# Fitting a nanobody to a helical DUF892 protein

A glutamate on a helix of the target, a DUF892 family protein from an unclassified Azospirillum, sits amid nanobody side chains that offer it charge, hydrogen bonds and nonpolar contact. Every structure and binding outcome here is a prediction, with no experiment behind it.

Target: MTELEYLNRHHEVTETYIGLARLRLQEGLPGEAGRLLDHCCQKLNELREERMGPELTAKAKAAGLIA

Starting nanobody: QVQLVESGGGLVQAGDSLRLSCAASGRTSGIIADGWFRQALGKEREFVAVIIRLIDETYYTDSVKGRFTISRDNAKNTVYLQMNSLKPEDTAVYYCARKQLSKNTDFIDESQYKYWGQGTQVTVSS

Numbering runs sequentially along each chain, without an antibody scheme, and all mutations are in the binder. The glutamate is target Glu15, which pairs with Lys99 and hydrogen-bonds to Ser102 in the binder's CDR3 loop. CDR2 covers target Thr16, Tyr17, Leu20 and Leu23.

## 1. K99S, N104F, T105G, D106N

This candidate's affinity is estimated to be far lower than that of the starting design, and no reliable pose emerges. These CDR3 mutations remove the charges that pair with target Glu15 and Arg22, plus the threonine lying against Glu15 and Ile18. Their separate costs are unknown.

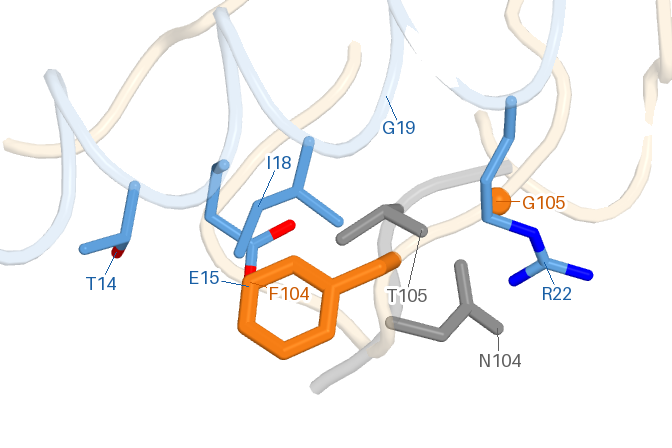
N104F and T105G near target Glu15, Ile18 and Arg22, with old side chains gray, new ones orange and target residues blue. Here and below, any dashes link polar atoms that lie close in one sampled model; the text counts only contacts that most of the models share.

## 2. E57D, L101V, D106Y, I108M

Predicted recognition is much poorer than in the starting design, again without a dependable pose. Shortening binder Glu57 and Leu101 may pull them away from target Arg24 and His11 respectively, while tyrosine cannot form a salt bridge with Arg22.

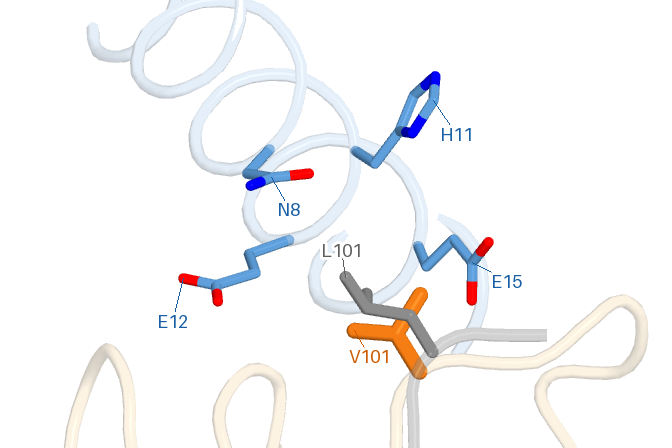
L101V beside target His11, Glu12 and Glu15.

## 3. L54G, L101A, D106R, F107M

Carrying these mutations, the binder is predicted to be severely impaired, and its placement is uncertain. Two leucines that cover the target around Glu12 shrink, and the ring over Gly19 disappears. Binder Arg106 could also repel target Arg22.

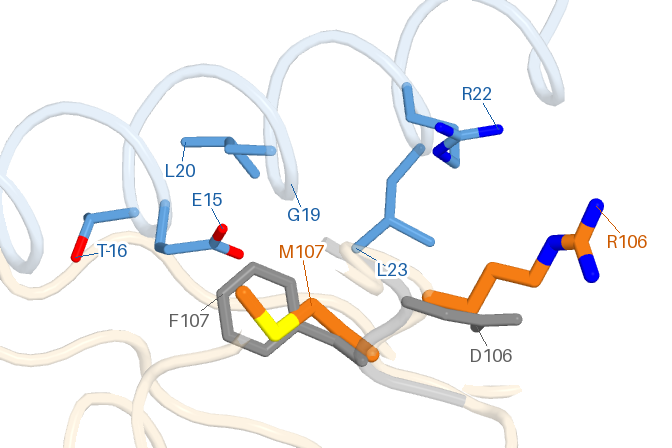
F107M and D106R near target Gly19, Arg22 and Leu23.

## 4. G30N

The G30N candidate is expected to bind about as well as the starting design. In CDR1, Gly30 has no steady contact, and asparagine only grazes target Asn8. Packing lost at binder Leu101 and Asp106 has no evident cost.

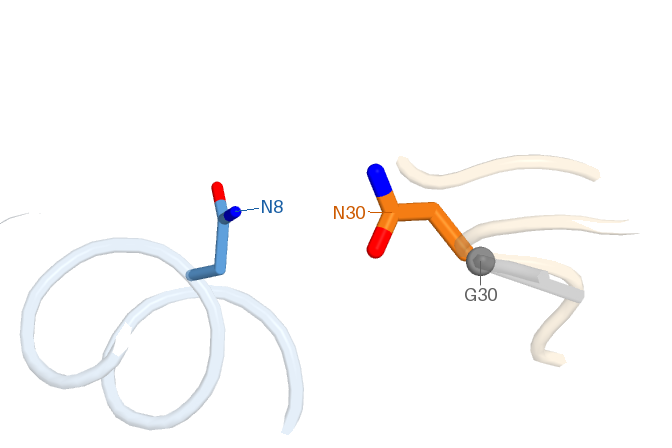
G30N beside target Asn8.

## 5. Y59R

With Y59R, estimated affinity is lower than at the start. Tyr59 in CDR2 rests on target Leu23 and Glu27. Arginine gains a salt bridge to Glu27, but binder Lys65 loses its own. Giving up the Leu23 contact and bringing positive charge near target Arg24 probably add to the cost.

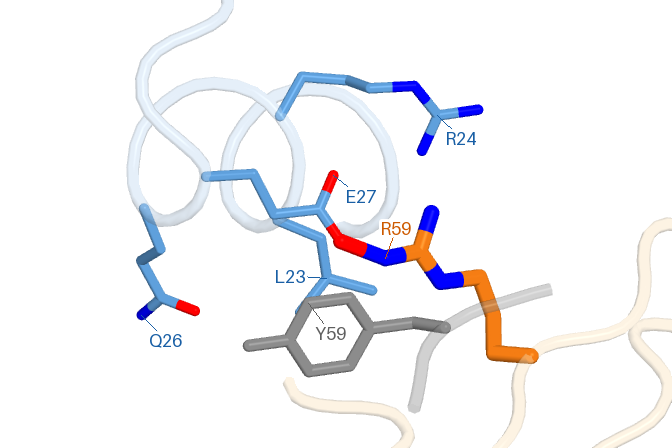
Y59R among target Leu23, Arg24 and Glu27.

## 6. D106N

With D106N, predicted recognition equals that of the starting design. The neutral amide loses the salt bridge to target Arg22, while binder Thr105 gains a hydrogen bond to that arginine, perhaps compensating. This mutation alone therefore seems not to explain the first candidate's result.

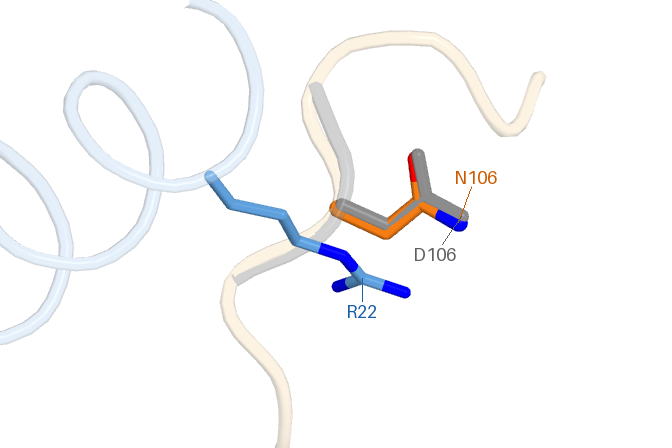
D106N beside target Arg22.

## 7. I32L, I55D, E57A, L101I

Carrying this set, the binder is predicted to bind less well than the starting design. Binder Leu32 adds contact with target Glu12, but Asp55 loses Thr16 and Leu20, Ala57 loses the Arg24 salt bridge, and Ile101 loses Glu15. Aspartate plausibly suits this nonpolar patch poorly, though its effect is not isolated.

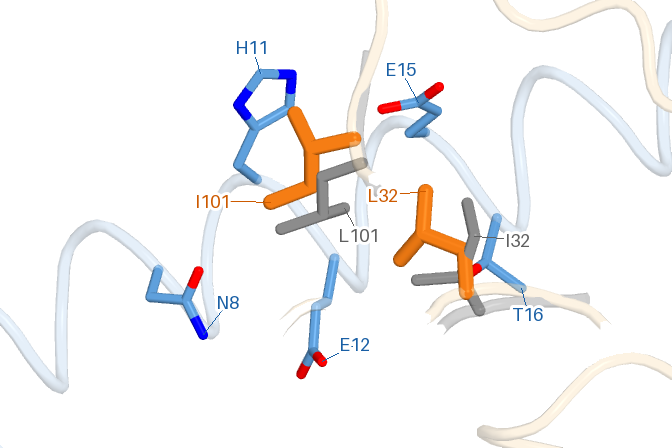
L101I and I32L near target His11, Glu12 and Glu15.

## 8. I52P

The I52P candidate is expected to bind more avidly than the starting design and becomes the best design so far. Proline keeps isoleucine's contact with target Leu20 but leaves Thr16. Binder Glu57 now reaches target Arg35 and Leu36, and Phe107 takes up contact with Leu20 as Ile55 loses it. The compact, rigid ring may help by reseating CDR2.

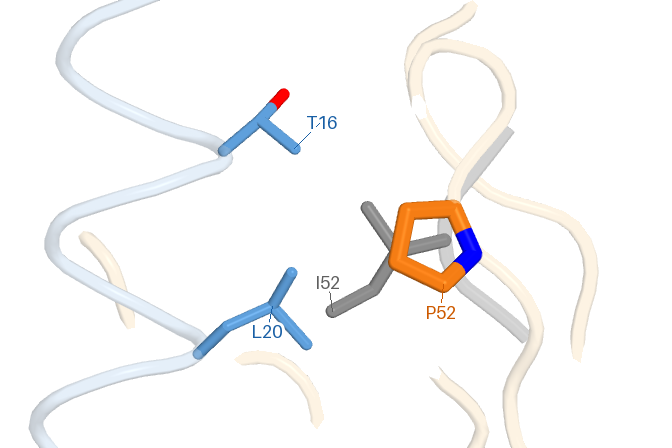
I52P beside target Thr16 and Leu20.

## 9. G30N

On the I52P background, affinity with G30N is estimated to be close to that of the best design so far. A glancing contact with target Glu12 gives way to one with Asn8, suggesting again that this position is peripheral.

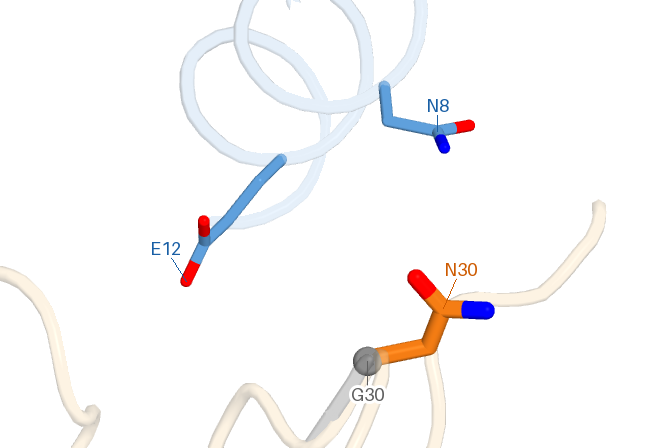
G30N near target Asn8 and Glu12.

## 10. E57L, K99E, T105S, F107E

Predicted recognition is far poorer than in the best design so far, with no trustworthy pose. Binder Leu57 cannot pair with target Arg24 or Arg35. Likely further burdens are binder Glu99 facing target Glu15, and a charge replacing the ring that covers Gly19 and Leu20.

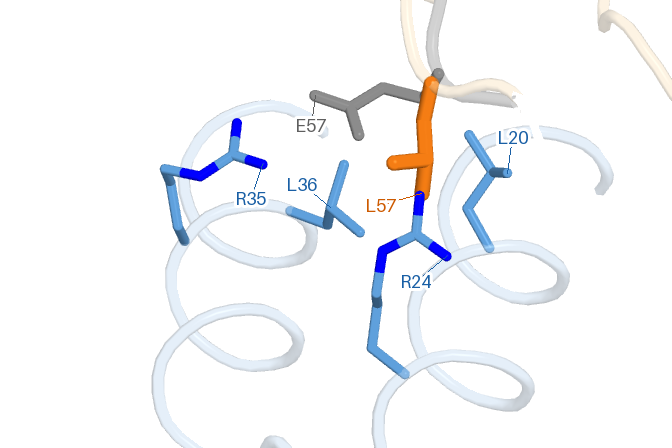
E57L near target Leu20, Arg24, Arg35 and Leu36, with the variant laid onto the earlier design's pose.

## 11. L54N, E57D, Y59L, L101I

With these mutations, modelled binding falls far below the best design so far, and the pose is unresolved. Polar asparagine replaces a leucine lying on target Val13, aspartate shortens the reach toward the arginines, and the ring on Leu23 is gone. Any of these could contribute.

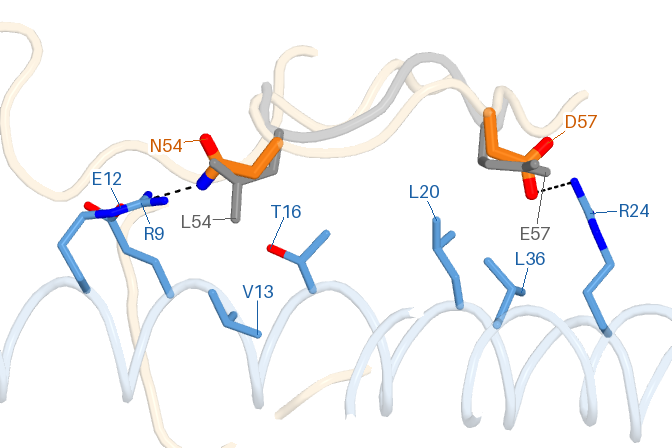
E57D and L54N near target Val13, Thr16, Leu20 and Arg24.

## 12. L54T, T58S, L101V, S102R

This candidate is expected to bind much less avidly than the best design so far. Binder Ser58 and Val101 preserve their predecessors' contacts. However, Thr54 merely brushes target Thr16, leaving Glu12 and Val13, and Arg102 keeps only the backbone hydrogen bond to Glu15, losing serine's side-chain bond and the link to His11. These losses, with reduced packing by binder Glu57, probably explain the drop.

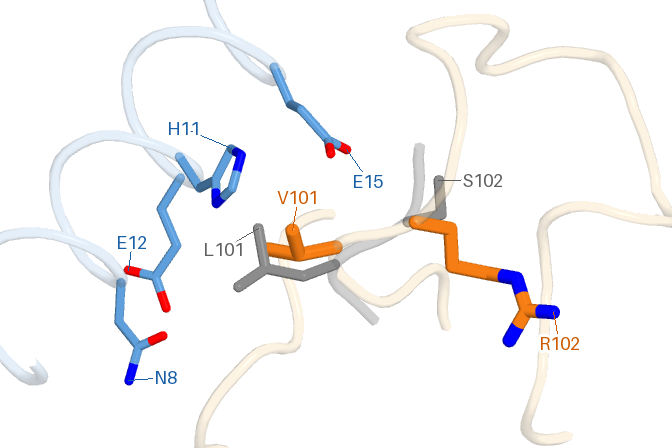
L101V and S102R near target His11, Glu12 and Glu15.

## 13. I32E

With I32E, estimated affinity is lower than that of the best design so far. Isoleucine in CDR1 lies against target Glu12 and Glu15. Glutamate retains only the Glu15 contact and puts like charges together, a likely source of repulsion. Binder Leu101 also slips off target His11.

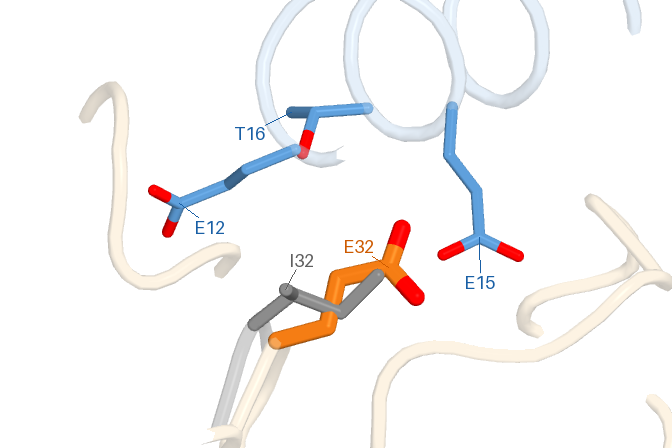
I32E beside target Glu12 and Glu15.

## 14. T28A, I55V, E57F, D109S

Predicted recognition improves on the I52P design, making this the best design so far, with all four mutations carried forward. Binder Phe57 trades two salt bridges for packing across target Leu20, Leu23, Arg24 and Leu36. Val55 touches Leu20 as well as Tyr17, while positions 28 and 109 make no steady contact before or after. Elsewhere, binder Thr105 gains a backbone hydrogen bond to target Arg22 as Asp106 loses its salt bridge. No single mutation can be credited.

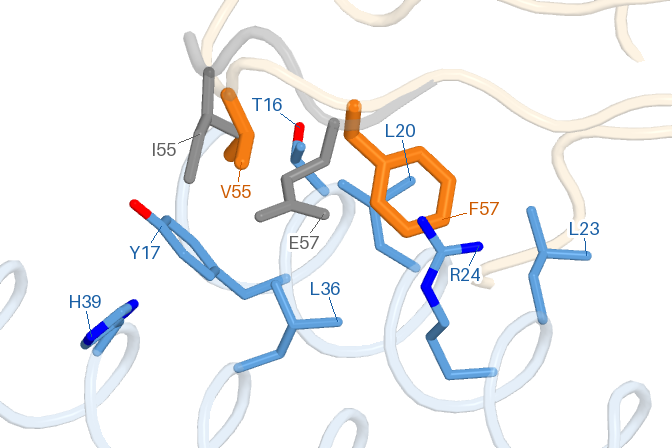
E57F and I55V near target Tyr17, Leu20, Leu23, Arg24 and Leu36.

## 15. V55I

Carrying V55I, the binder is essentially unchanged in predicted binding, so Val55 stays. Both branched side chains touch target Tyr17 and Leu20, which suggests that either fits.

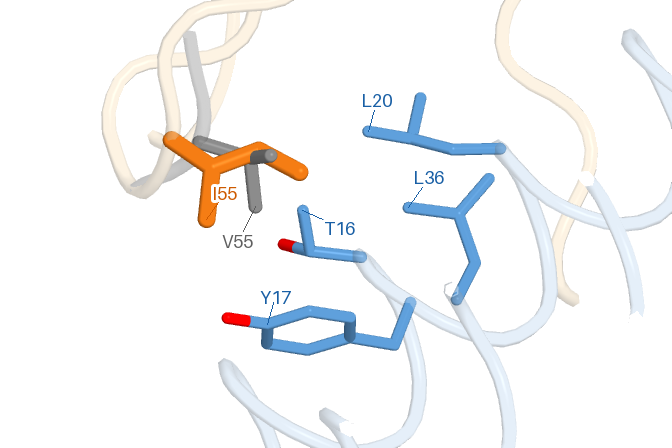
V55I beside target Tyr17 and Leu20.

## 16. I32V, F57Y, N104L, I108Y

This candidate is expected to bind far less avidly than the best design so far and yields no convincing pose. Tyrosine adds a hydroxyl near target Leu20 and Leu36, and valine offers less surface to Glu12 and Glu15. Binder positions 104 and 108 previously only skimmed the target, and the contacts do not identify a cause.

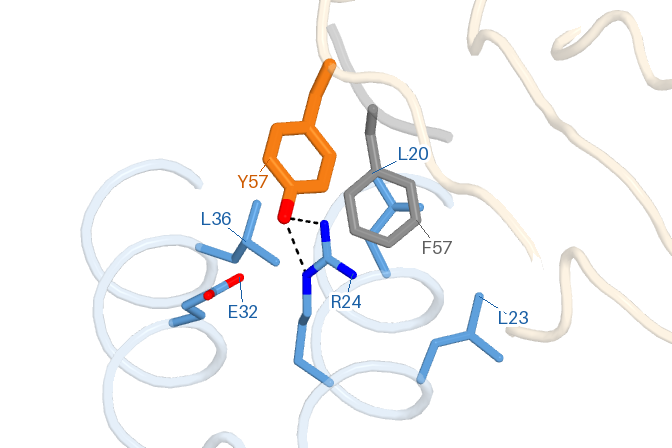
F57Y among target Leu20, Leu23, Arg24 and Leu36.

## 17. F57E

With F57E, estimated affinity is close to that of the best design so far, so Phe57 stays. Glutamate keeps contact with target Leu20 and Leu36 and restores salt bridges to Arg24 and Arg35. Charge pairing and aromatic packing seem comparable here, so phenylalanine alone does not explain the gain in candidate 14.

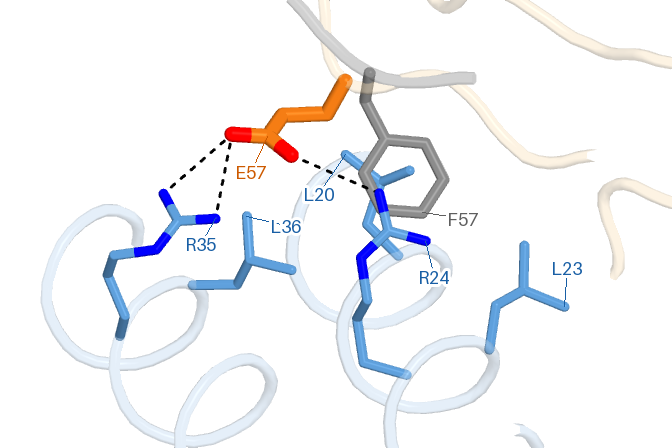
F57E among target Leu20, Arg24, Arg35 and Leu36.

## The resulting design

The best design overall is candidate 14, carrying T28A, I52P, I55V, E57F and D109S. Its predicted binding is far better than the starting design's, with moderate confidence in the modelled interface.

Final nanobody: QVQLVESGGGLVQAGDSLRLSCAASGRASGIIADGWFRQALGKEREFVAVIPRLVDFTYYTDSVKGRFTISRDNAKNTVYLQMNSLKPEDTAVYYCARKQLSKNTDFISESQYKYWGQGTQVTVSS

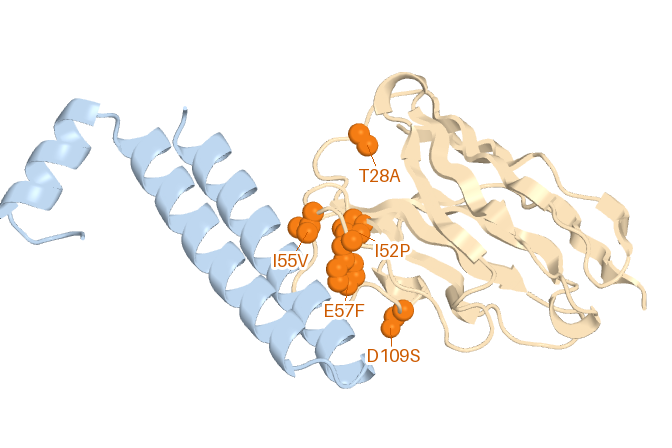
The final complex, with the target pale blue, the binder pale orange and side chains that differ from the start as orange spheres.

## What this target wants

The predictions favor nonpolar cover from target Val13 to Leu23, supplied by binder Pro52, Leu54, valine or isoleucine at 55, Tyr59 and Phe107. Proline at 52 is the only improvement shown by a single mutation. Position 57 accepts either phenylalanine, which packs broadly, or glutamate, which reaches the target's arginines.

Around target His11, Glu12 and Glu15, the favored designs keep nonpolar Ile32 and Leu101, positive Lys99 and small, hydrogen-bonding Ser102, with Thr105 linking to Arg22. Asparagine is tolerated at binder positions 30 and 106.

The predictions argue against glutamate at binder position 32 and arginine at 59, each near a like charge on the target. Small or polar replacements for Leu54, and changes to Lys99, Leu101, Ser102 or Phe107, also look risky, although that evidence comes only from combined mutations.